User: A lysine sits beside a cluster of aromatic rings on my target, a YD repeat-containing protein. How does this nanobody meet that site?

Target: MTTSHTADATDQPAGGQRFFVSYSGVRLPFRLVTELTPAEIHNRNTFFRADYDAAGRLLGFEKVVYGEVAMSHRYRYYPCGALQQADITNHADEETTVLEFPQPVAG

Starting nanobody: QLQLVESGGGLVQAGGSMRLSCAASRNVHYLFVGWHRQAPGKQRELVAKIEYEDISYADSVKGRFTISRDNTKNTVYLQMNSLKVEDTAVYYCAARGLLDVEAYWGQGTQVTVSS

Predicted structure:
């Protein structure tokens, strides 16, 4: 018998896949905004499907258009939490561009 | 969603210089931007591109053309020096954001190099 005392309706599970309407920001990593429930996804031609780690950091996402992944991002971070690398994949040709970011000066 | 407007074209004598501008409707820091040209009767060709920190040029313009960007003005430039008659073409900027599958294109600007 398994009892989950820590998983009620108000608890947020650590990490996992979440869905969003859009993004904001002009610099990476983008912030995904306006979260969607599973029921809301089927009404949309375009949405974002995102993966988060246990600390709540965005690991990456896929932009889905008419049921197909069009673009995706994967992010890696330095131990301090700053963005280290972004892999940007254009799924029309499966070409990936890798952006690398310098580690911030330790303060 | 992304609009591009080229400017700076015109008539110039061979050996002269000209700077083209590509004004974007949003920040250009992460835009992948290319300058292309099409001479009459020829296929459109890539001339220069800037992809974040990576810059490259077609062999025919290397050493004469310089691409650069100004993030405060949302503009990418093509500085063209030592112009030759064969550089005569309509020049287009094309750009793609980090979530765009296809590039957006400007309307083009005519460059005419006279001998």
């Amino acid at each position: 018998m398994t009892t989950s005392h820590t998983a009620d309706a108000t608890d947020q599970p650590a990490g996992g896949q979440r869905f969003f309407v859009s993004y904001s920001g002009v610099r990476l990593p983008f912030r995904l905004v306006t979260e969607l429930t599973p029921a809301e996804i089927h009404n949309r031609n375009t949405f974002f499907r995102a993966d988060y780690d246990a600390a709540g950091r965005l690991l990456g996402f896929e932009k889905v258009v008419y049921g197909e992944v069009a673009m995706s991002h994967r992010y890696r971070y330095y131990p301090c939490g700053a963005l280290q690398q972004a892999d940007i994949t254009n799924h029309a040709d499966e070409e990936t561009t890798v952006l690398e970011f310098p580690q911030p000066v330790a303060g | 969603q992304l609009q591009l407007v080229e400017s700076g074209g015109g008539l110039v004598q061979a050996g002269g210089s000209m700077r083209l501008s590509c004004a974007a409707s949003r920040n250009v820091h992460y835009l992948f931007v290319g300058w292309h040209r099409q001479a009459p009767g020829k296929q459109r060709e890539l001339v220069a591109k800037i992809e974040y920190e990576d810059i490259s040029y077609a062999d025919s313009v290397k050493g004469r053309f310089t691409i650069s960007r100004d993030n405060t003005k949302n503009t990418v430039y093509l500085q063209m020096n030592s112009l030759k008659v064969e550089d005569t073409a309509v020049y287009y900027c094309a750009a793609r954001g980090l979530l765009d599958v296809e590039a957006y294109w400007g309307q083009g600007t005519q460059v005419t190099v006279s001998s």

Reply: With each chain numbered sequentially, that lysine is target Lys63. It hydrogen-bonds to the backbone of binder Leu99 in CDR3, whose side chain lies among the rings. The structures and the direction of each binding change come from computation, with no measurement to confirm them. Each candidate is compared with the template, the best design so far.

User: What does L99I do in the binder?

Reply: Binder Leu99 contacts target Tyr23, Phe30, Phe48, Phe61 and His73. Predicted affinity is essentially unchanged, so the template stays. Isoleucine loses Phe30, His73 and the backbone bond but leans against Lys63, which may compensate.

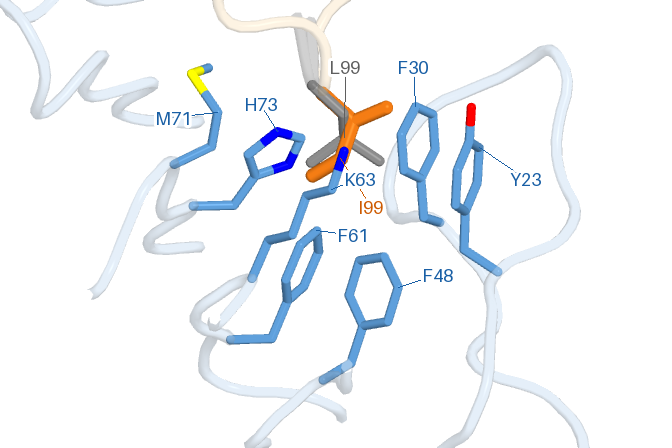
L99I amid target Tyr23, Phe48, Phe61 and Lys63, with the old side chain gray, the new orange and the target blue. Throughout, dashed lines are the polar contacts of just the one model drawn; the description keeps to bonds found in a majority of the models.

User: And Y52N, L98H and V101L?

Reply: Binder Tyr52 touches target Leu99 and Phe101; binder Leu98 meets target Leu28, Phe30 and Ile88; binder Val101 meets target Ala70 and Met71. This candidate is far inferior by the score. No reliable pose emerges, perhaps because asparagine and histidine are too polar for these patches.

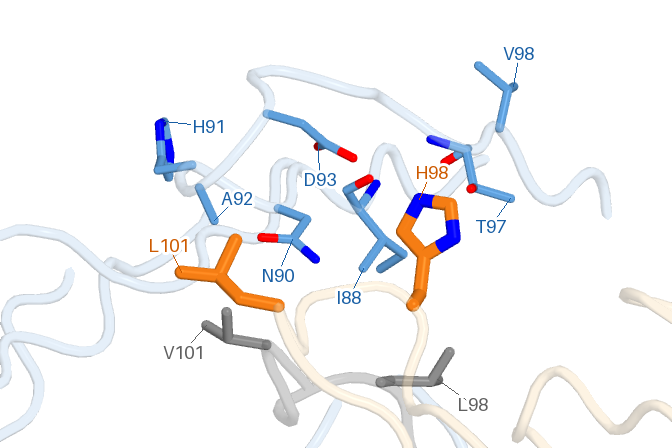
L98H and V101L laid onto the template's pose, near target Ile88 and Asn90.

User: What about L99F with D100Y?

Reply: Binder Leu99 occupies the aromatic pocket, while Asp100 grazes target Met71 and Asn90. Predicted affinity decreases sharply. The placement is uncertain, but the added rings may crowd CDR3.

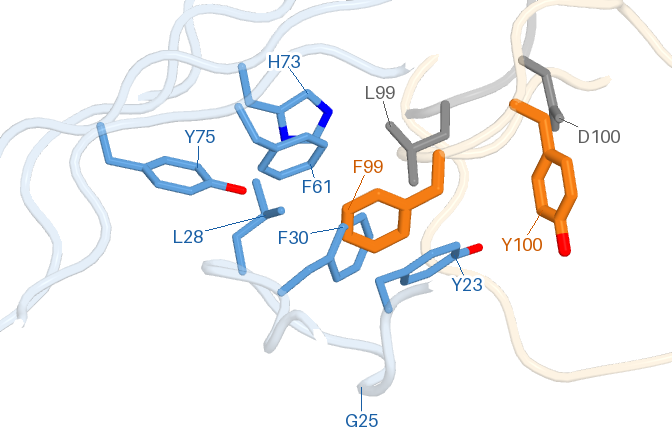
L99F and D100Y laid onto the template's pose, near target Tyr23, Phe30 and Phe61.

User: Y52H alone?

Reply: Binder Tyr52, in CDR2, rests against target Leu99 and Phe101. The predicted effect is negative. Histidine's contacts are unresolved, though a smaller, more polar ring probably covers this hydrophobic surface less well.

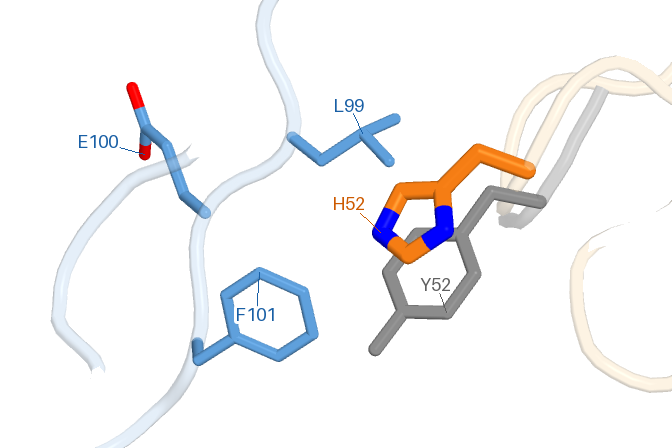
Y52H beside target Leu99, Glu100 and Phe101.

User: Y30F with L99F?

Reply: Binder Tyr30, in CDR1, lies along target loop residues Val26, Arg27 and Leu28, and binder Leu99 sits in the pocket. The pair is far inferior by the score and lacks a dependable pose. Pocket crowding is plausible, but neither substitution is isolated.

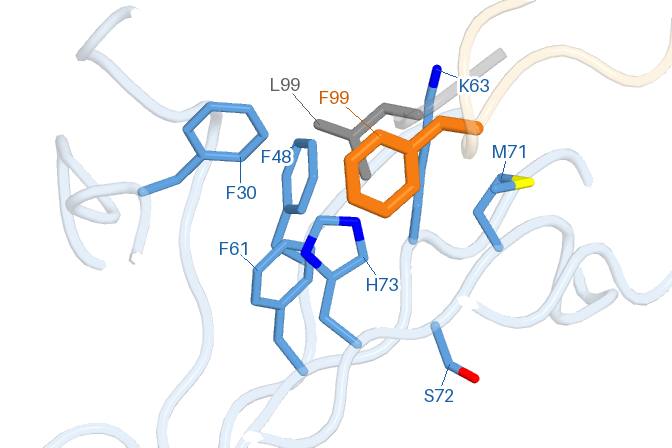
L99F laid onto the template's pose, among target Phe30, Phe48 and Phe61.

User: How do H29Y, Y30I and L99F fare?

Reply: Binder His29 has no stable partner, Tyr30 lines the target loop, and Leu99 fills the pocket. The predicted effect is strongly negative. The new contacts are uncertain; reduced loop coverage could compound an overfilled pocket.

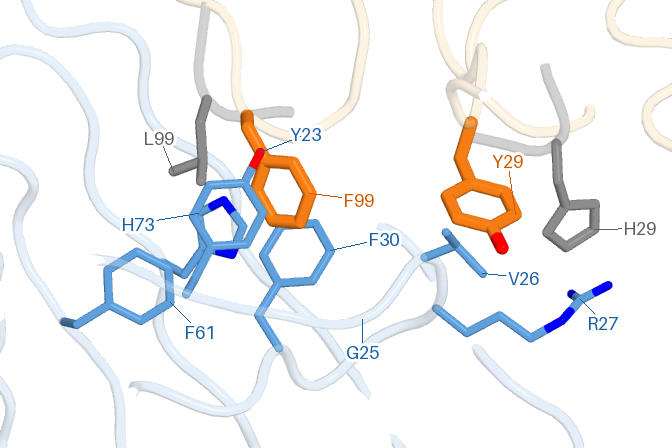
L99F and H29Y laid onto the template's pose, near target Tyr23, Arg27 and Phe61.

User: H29Y, F32D and V101T?

Reply: Binder His29 is unengaged, Phe32 touches target Thr97, and binder Val101 meets target Ala70 and Met71. Predicted affinity decreases greatly. No trustworthy pose results, and burying polar groups in place of hydrophobic ones may be the cost.

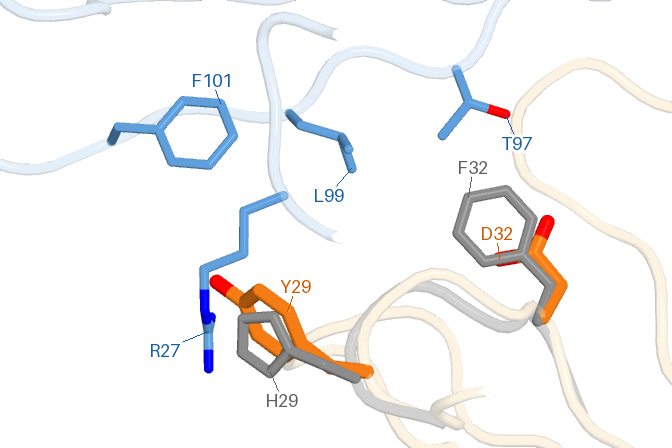
H29Y and F32D laid onto the template's pose, near target Arg27, Thr97 and Leu99.

User: D100R with V101Q?

Reply: Both binder residues lie near target Met71, and Val101 makes a backbone hydrogen bond to target Asn90. By the score, this candidate is far inferior. It cannot be placed reliably; long polar side chains may fit poorly here.

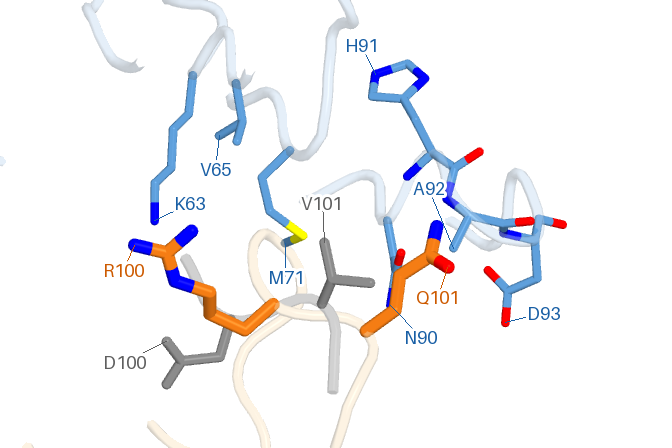
V101Q and D100R laid onto the template's pose, near target Lys63, Met71 and Asn90.

User: H29E with L99V?

Reply: Binder His29 lacks a steady contact, while Leu99 sits among the target's rings. Predicted affinity increases, and this becomes the template. Glu29 forms a salt bridge with target Arg27. Val99 keeps target Tyr23, Phe30, Phe48 and Phe61, plus the backbone bond to Lys63. Charge pairing, an easier pocket fit or both could account for the gain.

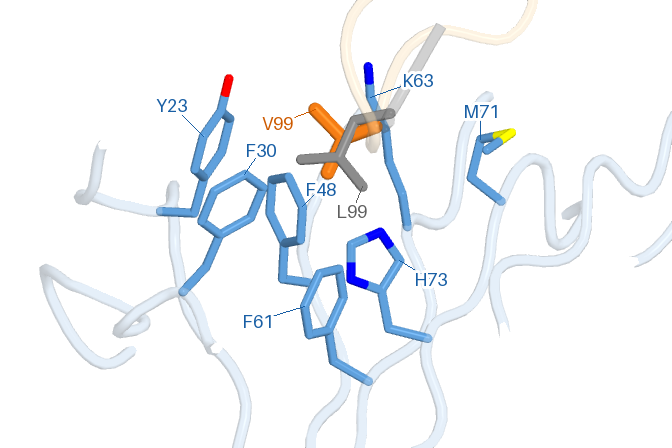
L99V among target Tyr23, Phe30, Phe48, Phe61 and Lys63.

User: What about V33T, D54S and E102D?

Reply: Binder Val33 and Glu102 have no lasting contacts, and Asp54 only brushes target Val98. The predicted effect is positive, so all three carry forward. None of the new residues steadily touches the target. Binder Tyr52 gains packing and a hydrogen bond to the backbone at target Leu28, while the Glu29 salt bridge disappears and binder Tyr30 loses target Leu28 and Phe101. These mixed shifts do not clearly explain the gain.

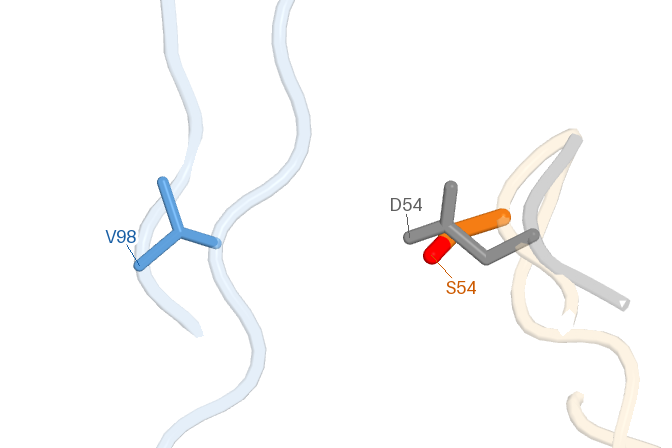
D54S beside target Val98.

User: F32M?

Reply: Binder Phe32 now contacts target Ile88, Thr97 and Leu99. The candidate is inferior by the score. Methionine holds none of them steadily, suggesting that a broad, rigid ring spans these strands better than a flexible chain.

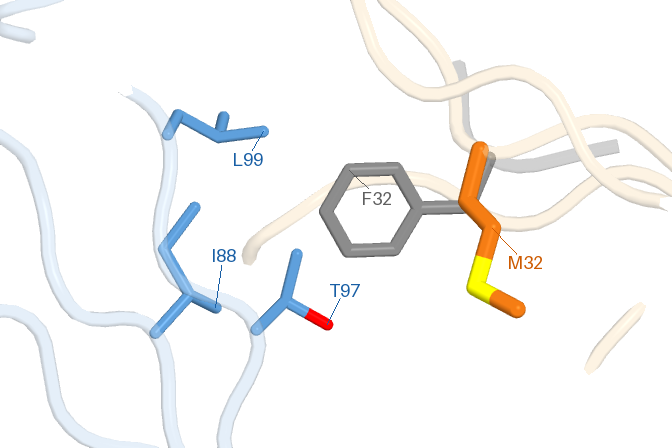
F32M near target Ile88, Thr97 and Leu99.

User: E51V?

Reply: Binder Glu51, in CDR2, touches and hydrogen-bonds to target Thr97. This candidate is superior by the score and becomes the template. Val51 rests on target Leu99, so hydrophobic packing seems worth more than the polar bond. Elsewhere, binder Tyr30 regains target Leu28 and Phe101 but leaves Val26, binder Phe32 leaves target Leu99, and binder Tyr52 loses its bond to Leu28.

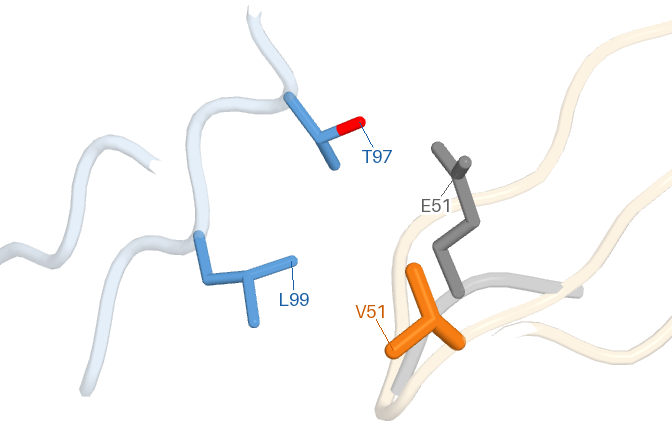
E51V beside target Thr97 and Leu99.

User: K49Y, S54F and V99W?

Reply: Binder Lys49 forms a salt bridge with target Glu95, Ser54 skims target Thr97 through Leu99, and binder Val99 occupies the pocket. Predicted affinity decreases steeply. The pose is unresolved, but tryptophan is probably too large, and tyrosine cannot preserve the charge pair.

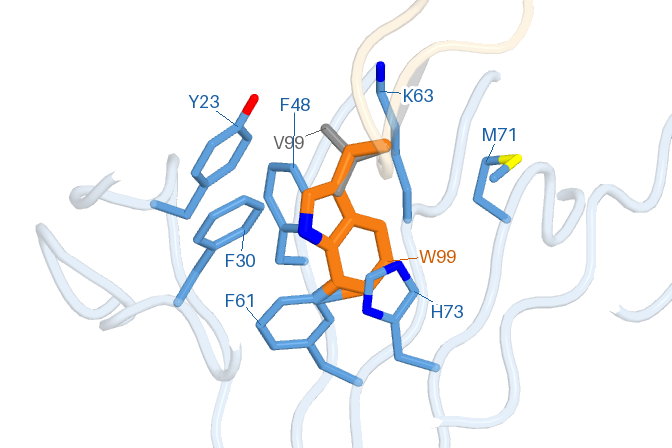
V99W among target Tyr23, Phe30, Phe48 and Phe61.

User: And K49Q with S54F and V99W?

Reply: The same salt bridge, light strand contact and pocket are involved. Again the predicted effect is strongly negative, without a reliable pose. Glutamine offers no rescue, which could implicate the shared bulky substitutions or the missing charge.

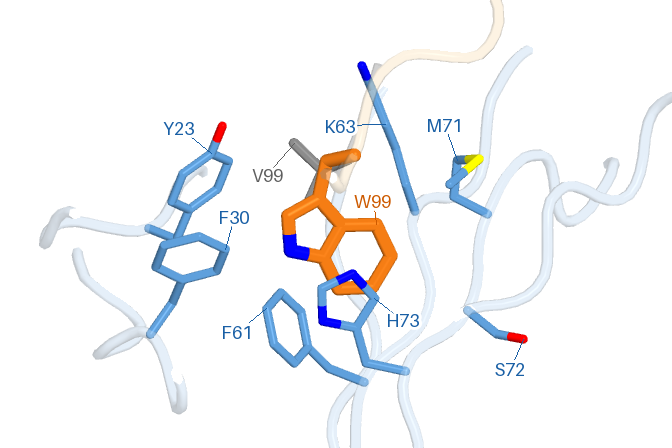
V99W near target Tyr23, Phe61 and His73.

User: V51A with A103P?

Reply: Binder Val51 contacts target Leu99, while binder Ala103 has no regular partner. Predicted affinity decreases. Ala51 scarcely reaches that leucine, so lost packing is a likely cause, although proline might also strain CDR3.

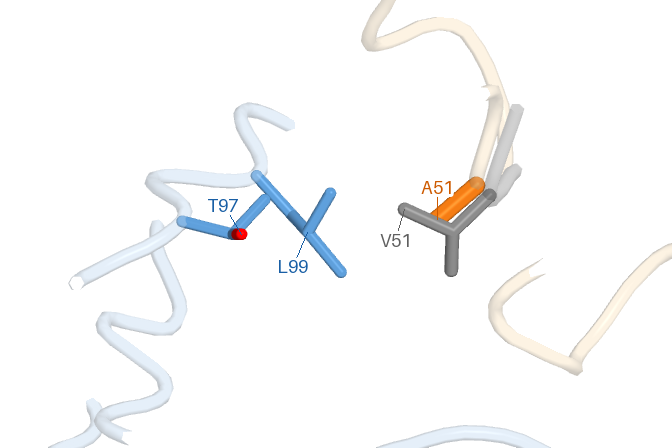
V51A beside target Thr97 and Leu99.

User: Y30I, K49L and V101F?

Reply: Binder Tyr30 touches target Arg27, Leu28 and Phe101; binder Lys49 pairs with target Glu95; binder Val101 meets target Met71. The result is far inferior by the score. Ile30 reaches only target Val26, and both the salt bridge and binder Val99's backbone bond vanish. The new phenylalanine contacts target Met71, Ile88, Thr89 and Asn90, and binder Tyr52 regains Leu28, but the losses apparently dominate.

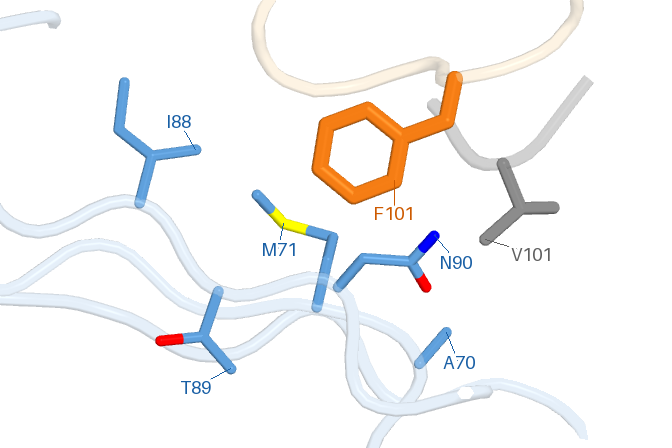
V101F near target Met71, Ile88, Thr89 and Asn90.

User: Y30E, L98Y and D100Y?

Reply: Binder Tyr30 covers the target loop, Leu98 nestles against target Leu28, Phe30 and Ile88, and binder Asp100 now pairs with target Lys63. The predicted effect is strongly negative. No dependable pose emerges; lost packing, crowding and a broken salt bridge could each contribute.

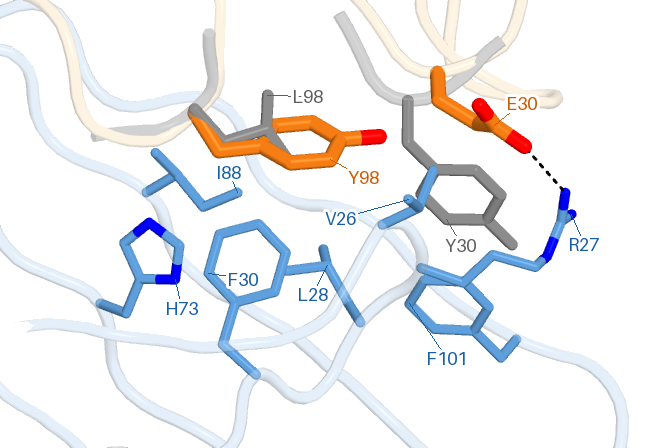
L98Y and Y30E near target Arg27, Leu28, Phe30 and Ile88.

User: Which design leads overall?

Reply: The template carrying H29E, V33T, E51V, D54S, L99V and E102D. It is far superior to the start by the score, and its interface is predicted with confidence.

Final sequence: QLQLVESGGGLVQAGGSMRLSCAASRNVEYLFTGWHRQAPGKQRELVAKIVYESISYADSVKGRFTISRDNTKNTVYLQMNSLKVEDTAVYYCAARGLVDVDAYWGQGTQVTVSS

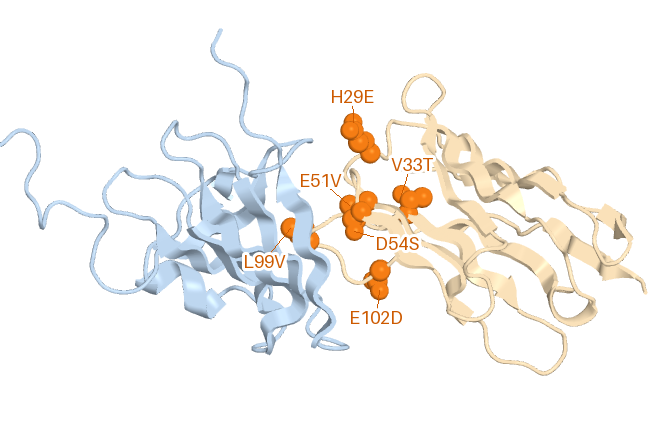
The final complex, with the target pale blue, the binder pale orange and side chains that differ from the start as orange spheres.

User: What does this target want from a binder?

Reply: The predictions favor compact aliphatic side chains in CDR3: Val99 in the aromatic pocket, Leu98 beside it and Val101 against target Met71. Backbone bonds to target Lys63 and His73 accompany that packing.

Around this core, they favor aromatic binder residues at Tyr30, Phe32 and Tyr52, with hydrophobic Val51 against target Leu99. Binder Lys49 and Asp100 complement target Glu95 and Lys63, though neither charge is tested alone.

They disfavor methionine at binder position 32, histidine at 52, and combinations that put large rings into CDR3 or polar groups onto the hydrophobic patches.